# Antibody Fv replacements against a DPANN protein

The target is a nucleotide modification associated domain-containing protein from the DPANN group, possibly a single domain of it.

Target sequence: MNEPLMEAIADEVKELLKEKNKSYGDGNITSIGKQGILIRLQEKVERLKNMIEKDIDDKESREDSWKDIIGYGIIGTMVERGGWE

Starting Fv, with heavy chain (HC) and light chain (LC) each numbered sequentially: VH: DVQLQESGPSLVKPSQTLSLTCSVTGDSISILAFSWIRKFPGNRLEYMGFVLENGPALYNPSLKSRISITRDTSKNQYYLDLNSVTTEDTATYYCANDTLDYWGQGTLVTVSA VL: DIVLTQSPATLSVTPGNSVSLSCRASQSVRSELHWYQQKSHESPRLLIKYANERASGIPSRFSGSGSGTDFTLSINSVETEDFGMYFCQQSDSDPLTFGGGTKLEIK

In silico complex, binder last:
Amino acid sequence: MNEPLMEAIADEVKELLKEKNKSYGDGNITSIGKQGILIRLQEKVERLKNMIEKDIDDKESREDSWKDIIGYGIIGTMVERGGWE
Amino acid sequence: DVQLQESGPSLVKPSQTLSLTCSVTGDSISILAFSWIRKFPGNRLEYMGFVLENGPALYNPSLKSRISITRDTSKNQYYLDLNSVTTEDTATYYCANDTLDYWGQGTLVTVSA
Amino acid sequence: DIVLTQSPATLSVTPGNSVSLSCRASQSVRSELHWYQQKSHESPRLLIKYANERASGIPSRFSGSGSGTDFTLSINSVETEDFGMYFCQQSDSDPLTFGGGTKLEIK
């Protein structure tokens, strides 16, 4: 495993979450807990499946979807531990 | 192939509750959530919120304590209730699926004394 | 909320000519920007999803480009059936928001 690359990606997702945290509030999907997080995860998975199925050549958009999945996984884990709010 | 149809009153008085129904026909098995959107005079669109097929709802904070979106899966119907309406709530109301690619025809609701 | 600013507000065009419609976001929405068409007395119709992917059944004369904050919907060789309102919509952040629209009308 390429540890420096793994660490760089983890840092990018961390920064993405910190930036989006400025937008969290009552109307954000995270306010409805795990069910909301799962729905957003499902949407990102379906996006990736569609891009693969239709051979859509947009690496940046695929990476955005992957990073979003990682981000929702972090939020979901925080919710399970009672530390999101 | 899915069809959505809004129904409800076209005229509501100020301070009352606006109540609309979205009836869904056709193959809706792949739809995860149902949304309500409204279009004001002057062509401004506002996303109001959604309800998950078997779960909670999420609302636009601008509508906060006034809005309720609910469902009756046995009737394949989805409901919008908007409390304490004013003339500023006059709009065409649409229901749509989660990805906003299936929309109902829209229903104009006028709020007037 | 993310504000989407569309320009111009009205665009007059002779059928057969090509046009470009602009949507600018108040902050990056990456590629989560979608385009809708709404003709008079009809419901919105999804045209372009994720900045540049035509929705099912949309003619190839419609195309989208851009990422981040600046997006363009292009209509090559406008047909008479294309006149109406065009809206952009972002799905990067809750709540979902729409642009103010561009009216495409016959010159």

All structures and binding changes here are computed predictions, not measurements.

## Candidate 1: LC S93F

LC S93F, in CDR-L3, gives a predicted gain. LC Ser93 makes no lasting contact, whereas phenylalanine lies against Glu19, Lys20 and Ser23 on a target helix. The ring probably helps by covering the hydrocarbon portions of these polar residues. Nearby, LC Gln27 gains a hydrogen bond to target Glu19, and LC Arg30 a salt bridge to target Asp64. This becomes the parent sequence.

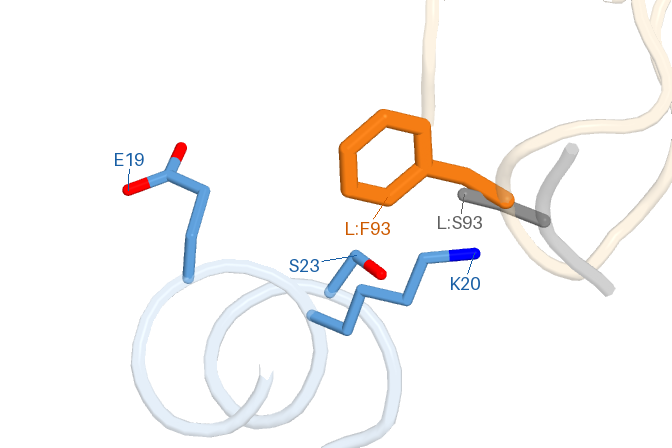
LC S93F, with the old side chain in gray, the new one in orange, and target Glu19, Lys20 and Ser23 in blue. The close-ups each come from a single predicted structure, whose polar contacts are dashed; a bond that most other predictions lack is treated as absent in the text.

## Candidate 2: HC D98R and LC N52R

Together, HC D98R and LC N52R are predicted to strengthen binding. In CDR-H3, Asp98 faces the like-charged target Glu43; arginine forms a salt bridge there, although it sits near target Arg40. In CDR-L2, Asn52 only grazes the target's loop residue Asp58, while arginine pairs with it. LC Ser31 and Ser67 also gain hydrogen bonds to target Glu60, and LC Gln27 loses its bond to Glu19. Better charge matching is plausible, but neither replacement is tested alone. Both enter the parent sequence.

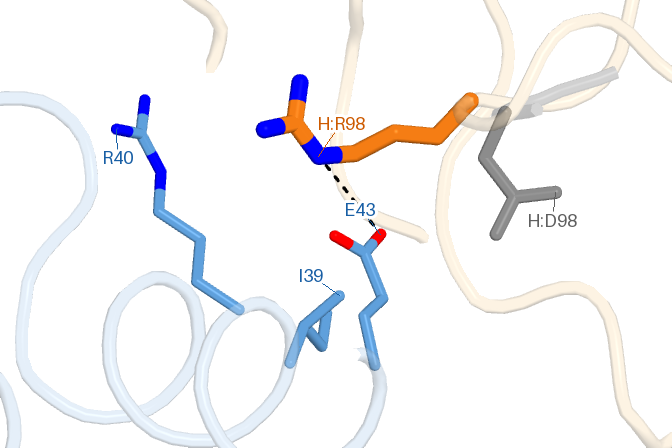
HC D98R beside target Ile39, Arg40 and Glu43.

## Candidate 3: HC L58M and LC D92N

HC L58M with LC D92N leaves predicted binding about the same. Methionine in CDR-H2 covers target Asn28 and Ile32, as leucine does. In CDR-L3, asparagine gives up the salt bridge to target Lys20 but also removes a like charge near target Asp68, and these effects may cancel. The parent sequence stays.

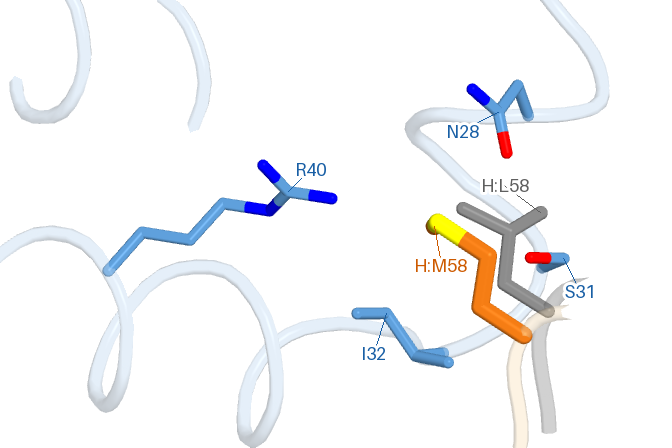
HC L58M with target Asn28, Ser31, Ile32 and Arg40.

## Candidate 4: LC D92S and LC D94S

The CDR-L3 pair LC D92S and D94S comes out behind in the prediction. Ser92 has a backbone hydrogen bond to target Lys20 in place of the salt bridge. Ser94 merely brushes target Ser23, losing aspartate's contact with Tyr24 and salt bridge to Arg40. LC Glu32 now pairs with Lys20, apparently without compensating. Since candidate 3 tolerates a neutral residue at 92, position 94 is the likelier cause. Neither replacement is kept.

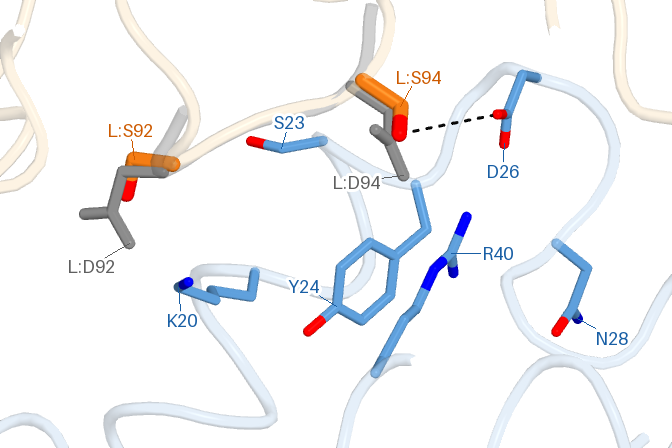
LC D92S and D94S among target Lys20, Ser23, Tyr24, Asp26, Asn28 and Arg40.

## Candidate 5: HC R98H and LC R52N

Combining HC R98H and LC R52N produces a predicted loss. Histidine still touches target Glu43, with a hydrogen bond instead of a salt bridge. Asparagine hardly reaches target Asp58, and the bonds from LC Ser31 and Ser67 to target Glu60 disappear. Either lost charge could contribute, and both arginines remain in the parent sequence.

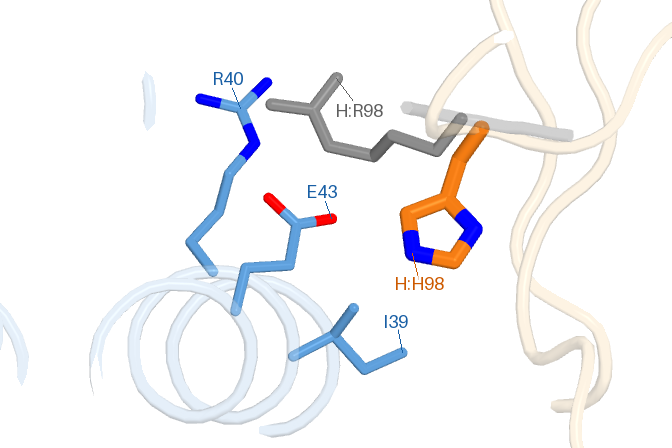
HC R98H near target Ile39, Arg40 and Glu43.

## Candidate 6: HC L52M and LC Y50F

With HC L52M and LC Y50F, the prediction is essentially level. In CDR-H2, methionine takes over leucine's contacts with Gln35, Gly36 and Ile39 on a target helix. In CDR-L2, phenylalanine rests against target Arg47 as tyrosine does, suggesting that the hydroxyl adds little. The parent sequence is unchanged.

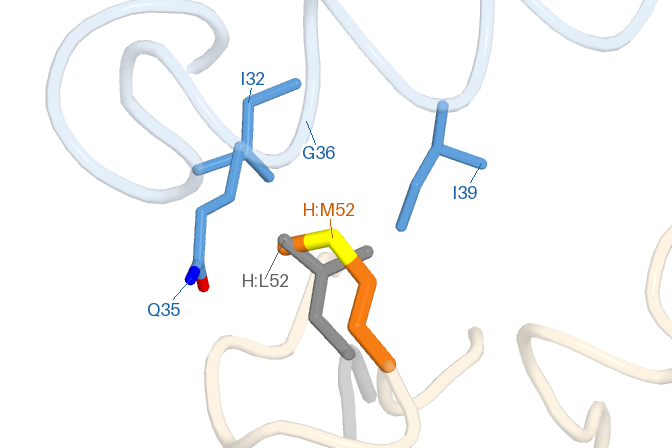
HC L52M against target Ile32, Gln35, Gly36 and Ile39.

## Candidate 7: LC R52K and LC D94S

LC R52K plus LC D94S is predicted to weaken binding. Lysine keeps the positive charge but not the salt bridge to target Asp58, perhaps because it lacks arginine's reach and broad bonding group. LC Ser31 also lets go of target Glu60. Ser94 still touches target Tyr24 and hydrogen-bonds to Asn28, but no longer pairs with Arg40. The cost cannot be divided between the replacements, and both are dropped.

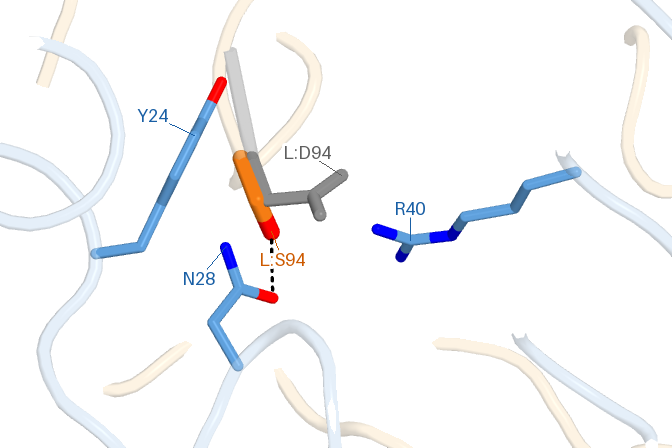
LC D94S with target Tyr24, Asn28 and Arg40.

## Candidate 8: HC L52D

On its own, HC L52D brings a predicted loss. Leucine spans target Gln35, Gly36 and Ile39, while aspartate retains only Ile39. A short, charged side chain probably suits this largely nonpolar patch poorly, since it must shed water without finding an opposite charge. Leucine stays.

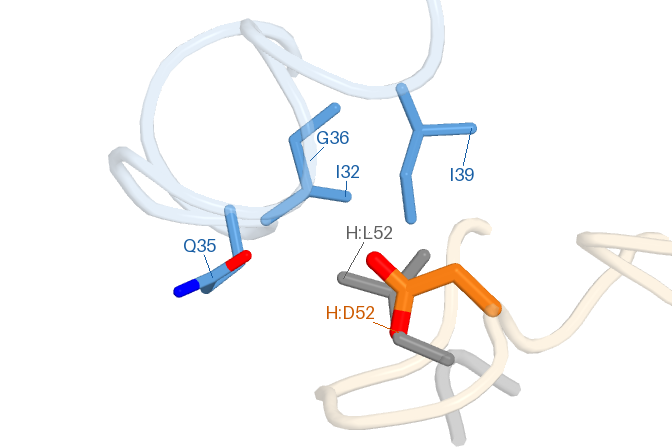
HC L52D facing target Ile32, Gln35, Gly36 and Ile39.

## Candidate 9: LC R52N and LC F93S

The reversions LC R52N and F93S come out behind in the prediction. Asparagine offers target Asp58 a hydrogen bond in place of the salt bridge. Serine only skims target Lys20 and Tyr24, giving up the ring's close fit against Lys20 and Ser23. LC links to target Glu60 and Asp64 also go. The result agrees with candidates 1 and 5, and the parent sequence stands.

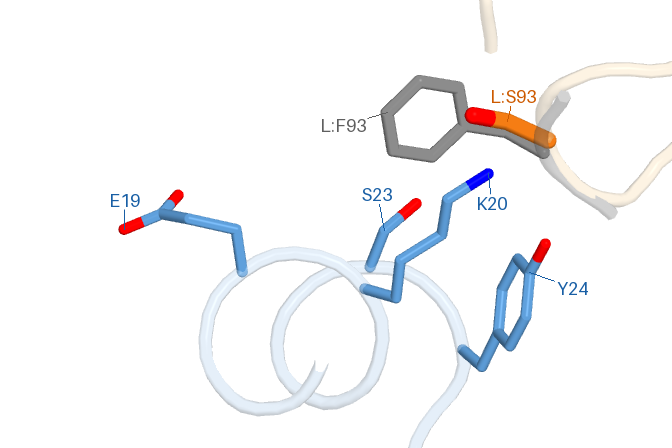
LC F93S beside target Glu19, Lys20, Ser23 and Tyr24.

## Candidate 10: LC S31K

LC S31K, in CDR-L1, makes little predicted difference. Serine's hydrogen bond to target Glu60 gives way to lysine lying along Glu60 and forming a salt bridge with Asp58. That aspartate already pairs with LC Arg52 and now has the like-charged LC Glu53 close by, which may limit the benefit. The replacement is not kept.

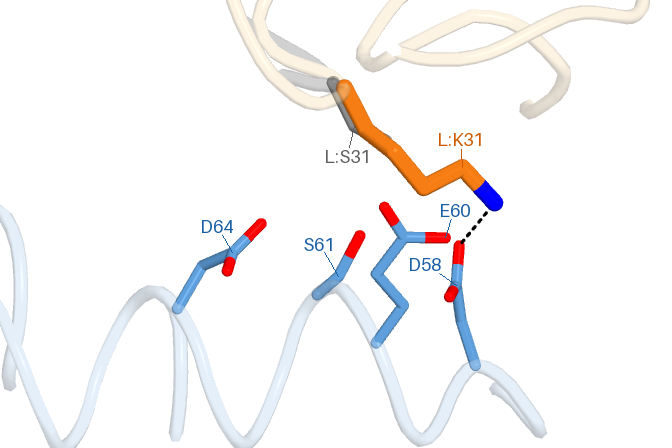
LC S31K near target Asp58, Glu60, Ser61 and Asp64.

## Candidate 11: HC L52I and HC R98E

For HC L52I with HC R98E, predicted binding holds roughly steady. Isoleucine keeps target Gln35 and Ile39 but loses Gly36. Glutamate turns the salt bridge with target Glu43 into a like-charge approach, while removing the one with Arg40. The contacts do not fully explain this tolerance. It suggests that HC Arg98 is dispensable and that LC position 52 may matter more in candidates 2 and 5. The parent sequence is retained.

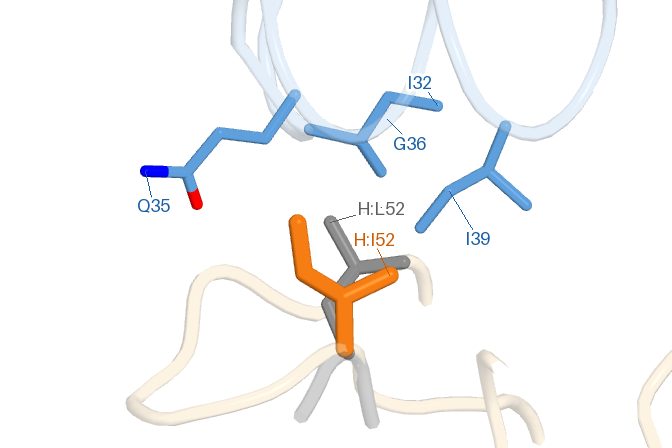
HC L52I with target Ile32, Gln35, Gly36 and Ile39.

## Candidate 12: LC S31L and LC Y50F

LC S31L and Y50F yield neither a clear predicted gain nor a loss. Leucine touches target Glu60 and Ser61 in place of serine's hydrogen bond, and LC Ser67 also loses its bond to Glu60. Phenylalanine again preserves the contact with target Arg47. The Glu60 hydrogen bonds thus appear replaceable. Neither change is carried forward.

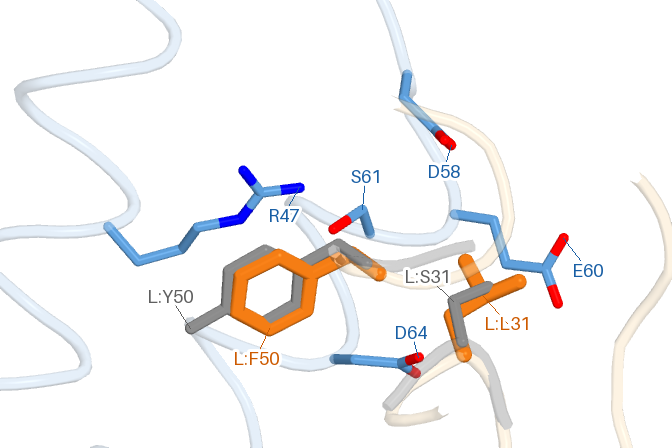
LC S31L and Y50F with target Arg47, Asp58, Glu60, Ser61 and Asp64.

## Candidate 13: HC E53P and LC Q27H

HC E53P with LC Q27H comes out ahead in the prediction. In CDR-H2, Glu53 has no stable partner, whereas proline's nonpolar ring meets target Ile39 and may stiffen the loop. In CDR-L1, Gln27 scarcely contacts target Glu19; histidine both rests against it and hydrogen-bonds to it. The gain comes despite HC Leu32 leaving target Ile39 and HC Pro56 leaving target Ile32. Either replacement could be responsible, and both join the parent sequence.

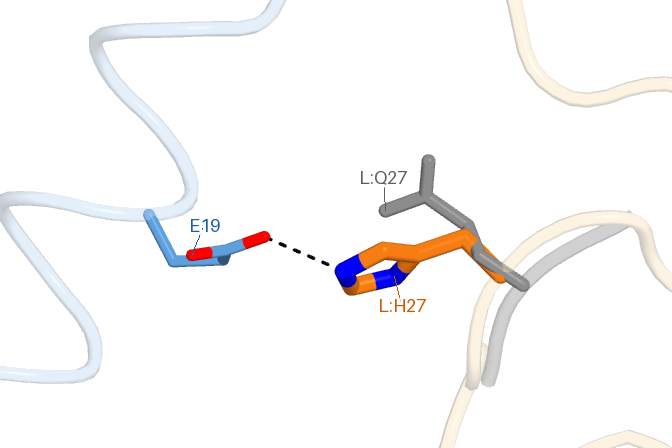
LC Q27H next to target Glu19.

## Candidate 14: HC T99W

HC T99W, in CDR-H3, is predicted to weaken binding. Tryptophan touches target Glu43, as threonine does, and its bulk finds no further partner. HC Leu52 loses target Gly36, and LC Glu53 loses its hydrogen bond to target Asn50, so the large ring may be nudging the interface out of place. Threonine stays.

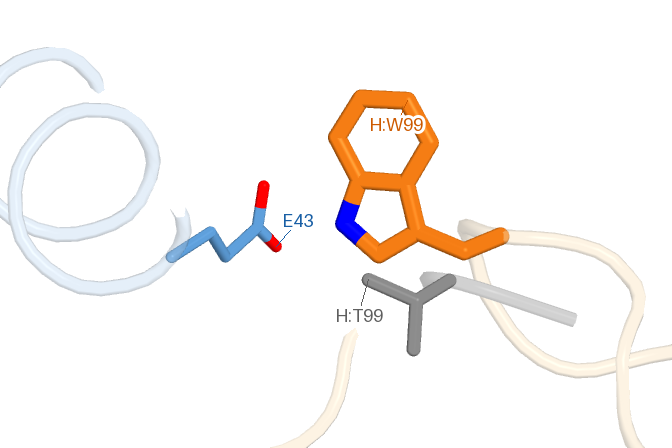
HC T99W beside target Glu43.

## Candidate 15: HC L52M and LC H27P

A predicted loss follows HC L52M with LC H27P. Methionine touches target Gln35 and Ile39, where this parent's leucine covers Ile32, Gly36 and Ile39. Proline cannot donate a hydrogen bond and loses target Glu19 altogether. LC hydrogen bonds to target Asn28 and Asn50 also vanish. Because methionine is tolerated in candidate 6, losing histidine is the likelier cause, though it is not isolated. Both replacements are dropped.

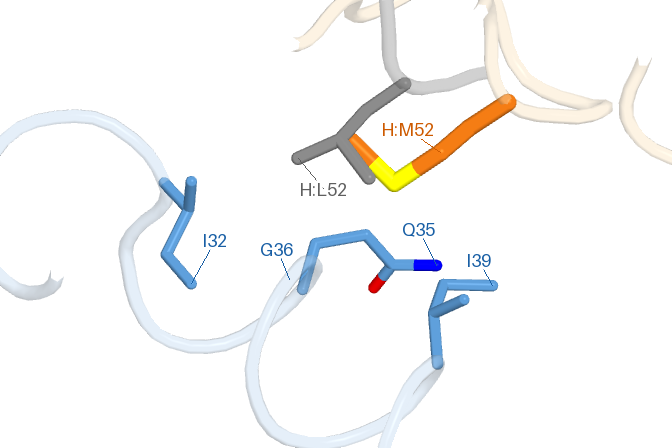
HC L52M among target Ile32, Gln35, Gly36 and Ile39.

## The final design

Candidate 13 is the best overall, with a confidently modelled interface and a large predicted gain over the start. It carries HC E53P and D98R, and LC Q27H, N52R and S93F.

Final sequence: VH: DVQLQESGPSLVKPSQTLSLTCSVTGDSISILAFSWIRKFPGNRLEYMGFVLPNGPALYNPSLKSRISITRDTSKNQYYLDLNSVTTEDTATYYCANRTLDYWGQGTLVTVSA VL: DIVLTQSPATLSVTPGNSVSLSCRASHSVRSELHWYQQKSHESPRLLIKYARERASGIPSRFSGSGSGTDFTLSINSVETEDFGMYFCQQSDFDPLTFGGGTKLEIK

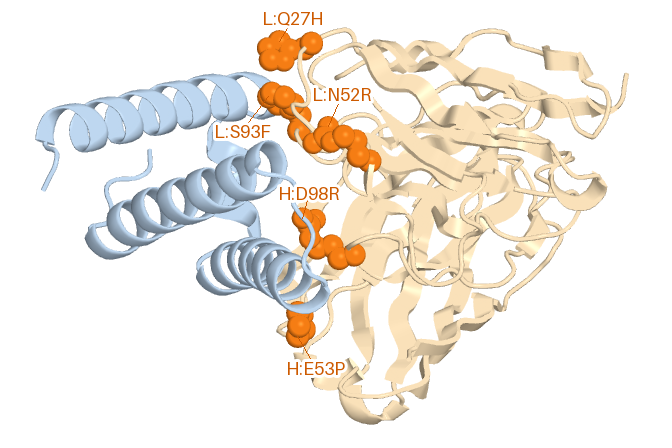
The final complex, with the target pale blue, the binder pale orange and side chains that differ from the start as orange spheres.

## What the predictions favor

The predictions favor nonpolar CDR-H2 side chains over target Ile32, Gly36 and Ile39. Leucine suits HC 52, with methionine or isoleucine tolerated in some combinations. On the target helix bearing Glu19, Lys20 and Ser23, an aromatic ring at LC 93 is the clearest single gain. Histidine at LC 27, bonding to Glu19, and proline at HC 53, against Ile39, are favored as a pair.

Among charges, the predictions favor LC Arg52 opposite target Asp58 and LC Asp94 opposite target Arg40, although both are judged only alongside other replacements. LC Glu32 and Glu53 pair with target Lys44 and Arg47 but are never varied. HC 98 and LC 31 look permissive, and either tyrosine or phenylalanine serves at LC 50 against target Arg47.

The clearest things to avoid are aspartate at HC 52 and tryptophan at HC 99. Removing LC Arg52, Asp94 or His27 also accompanies predicted losses, while an added salt bridge, as with LC Lys31, does not guarantee a predicted gain.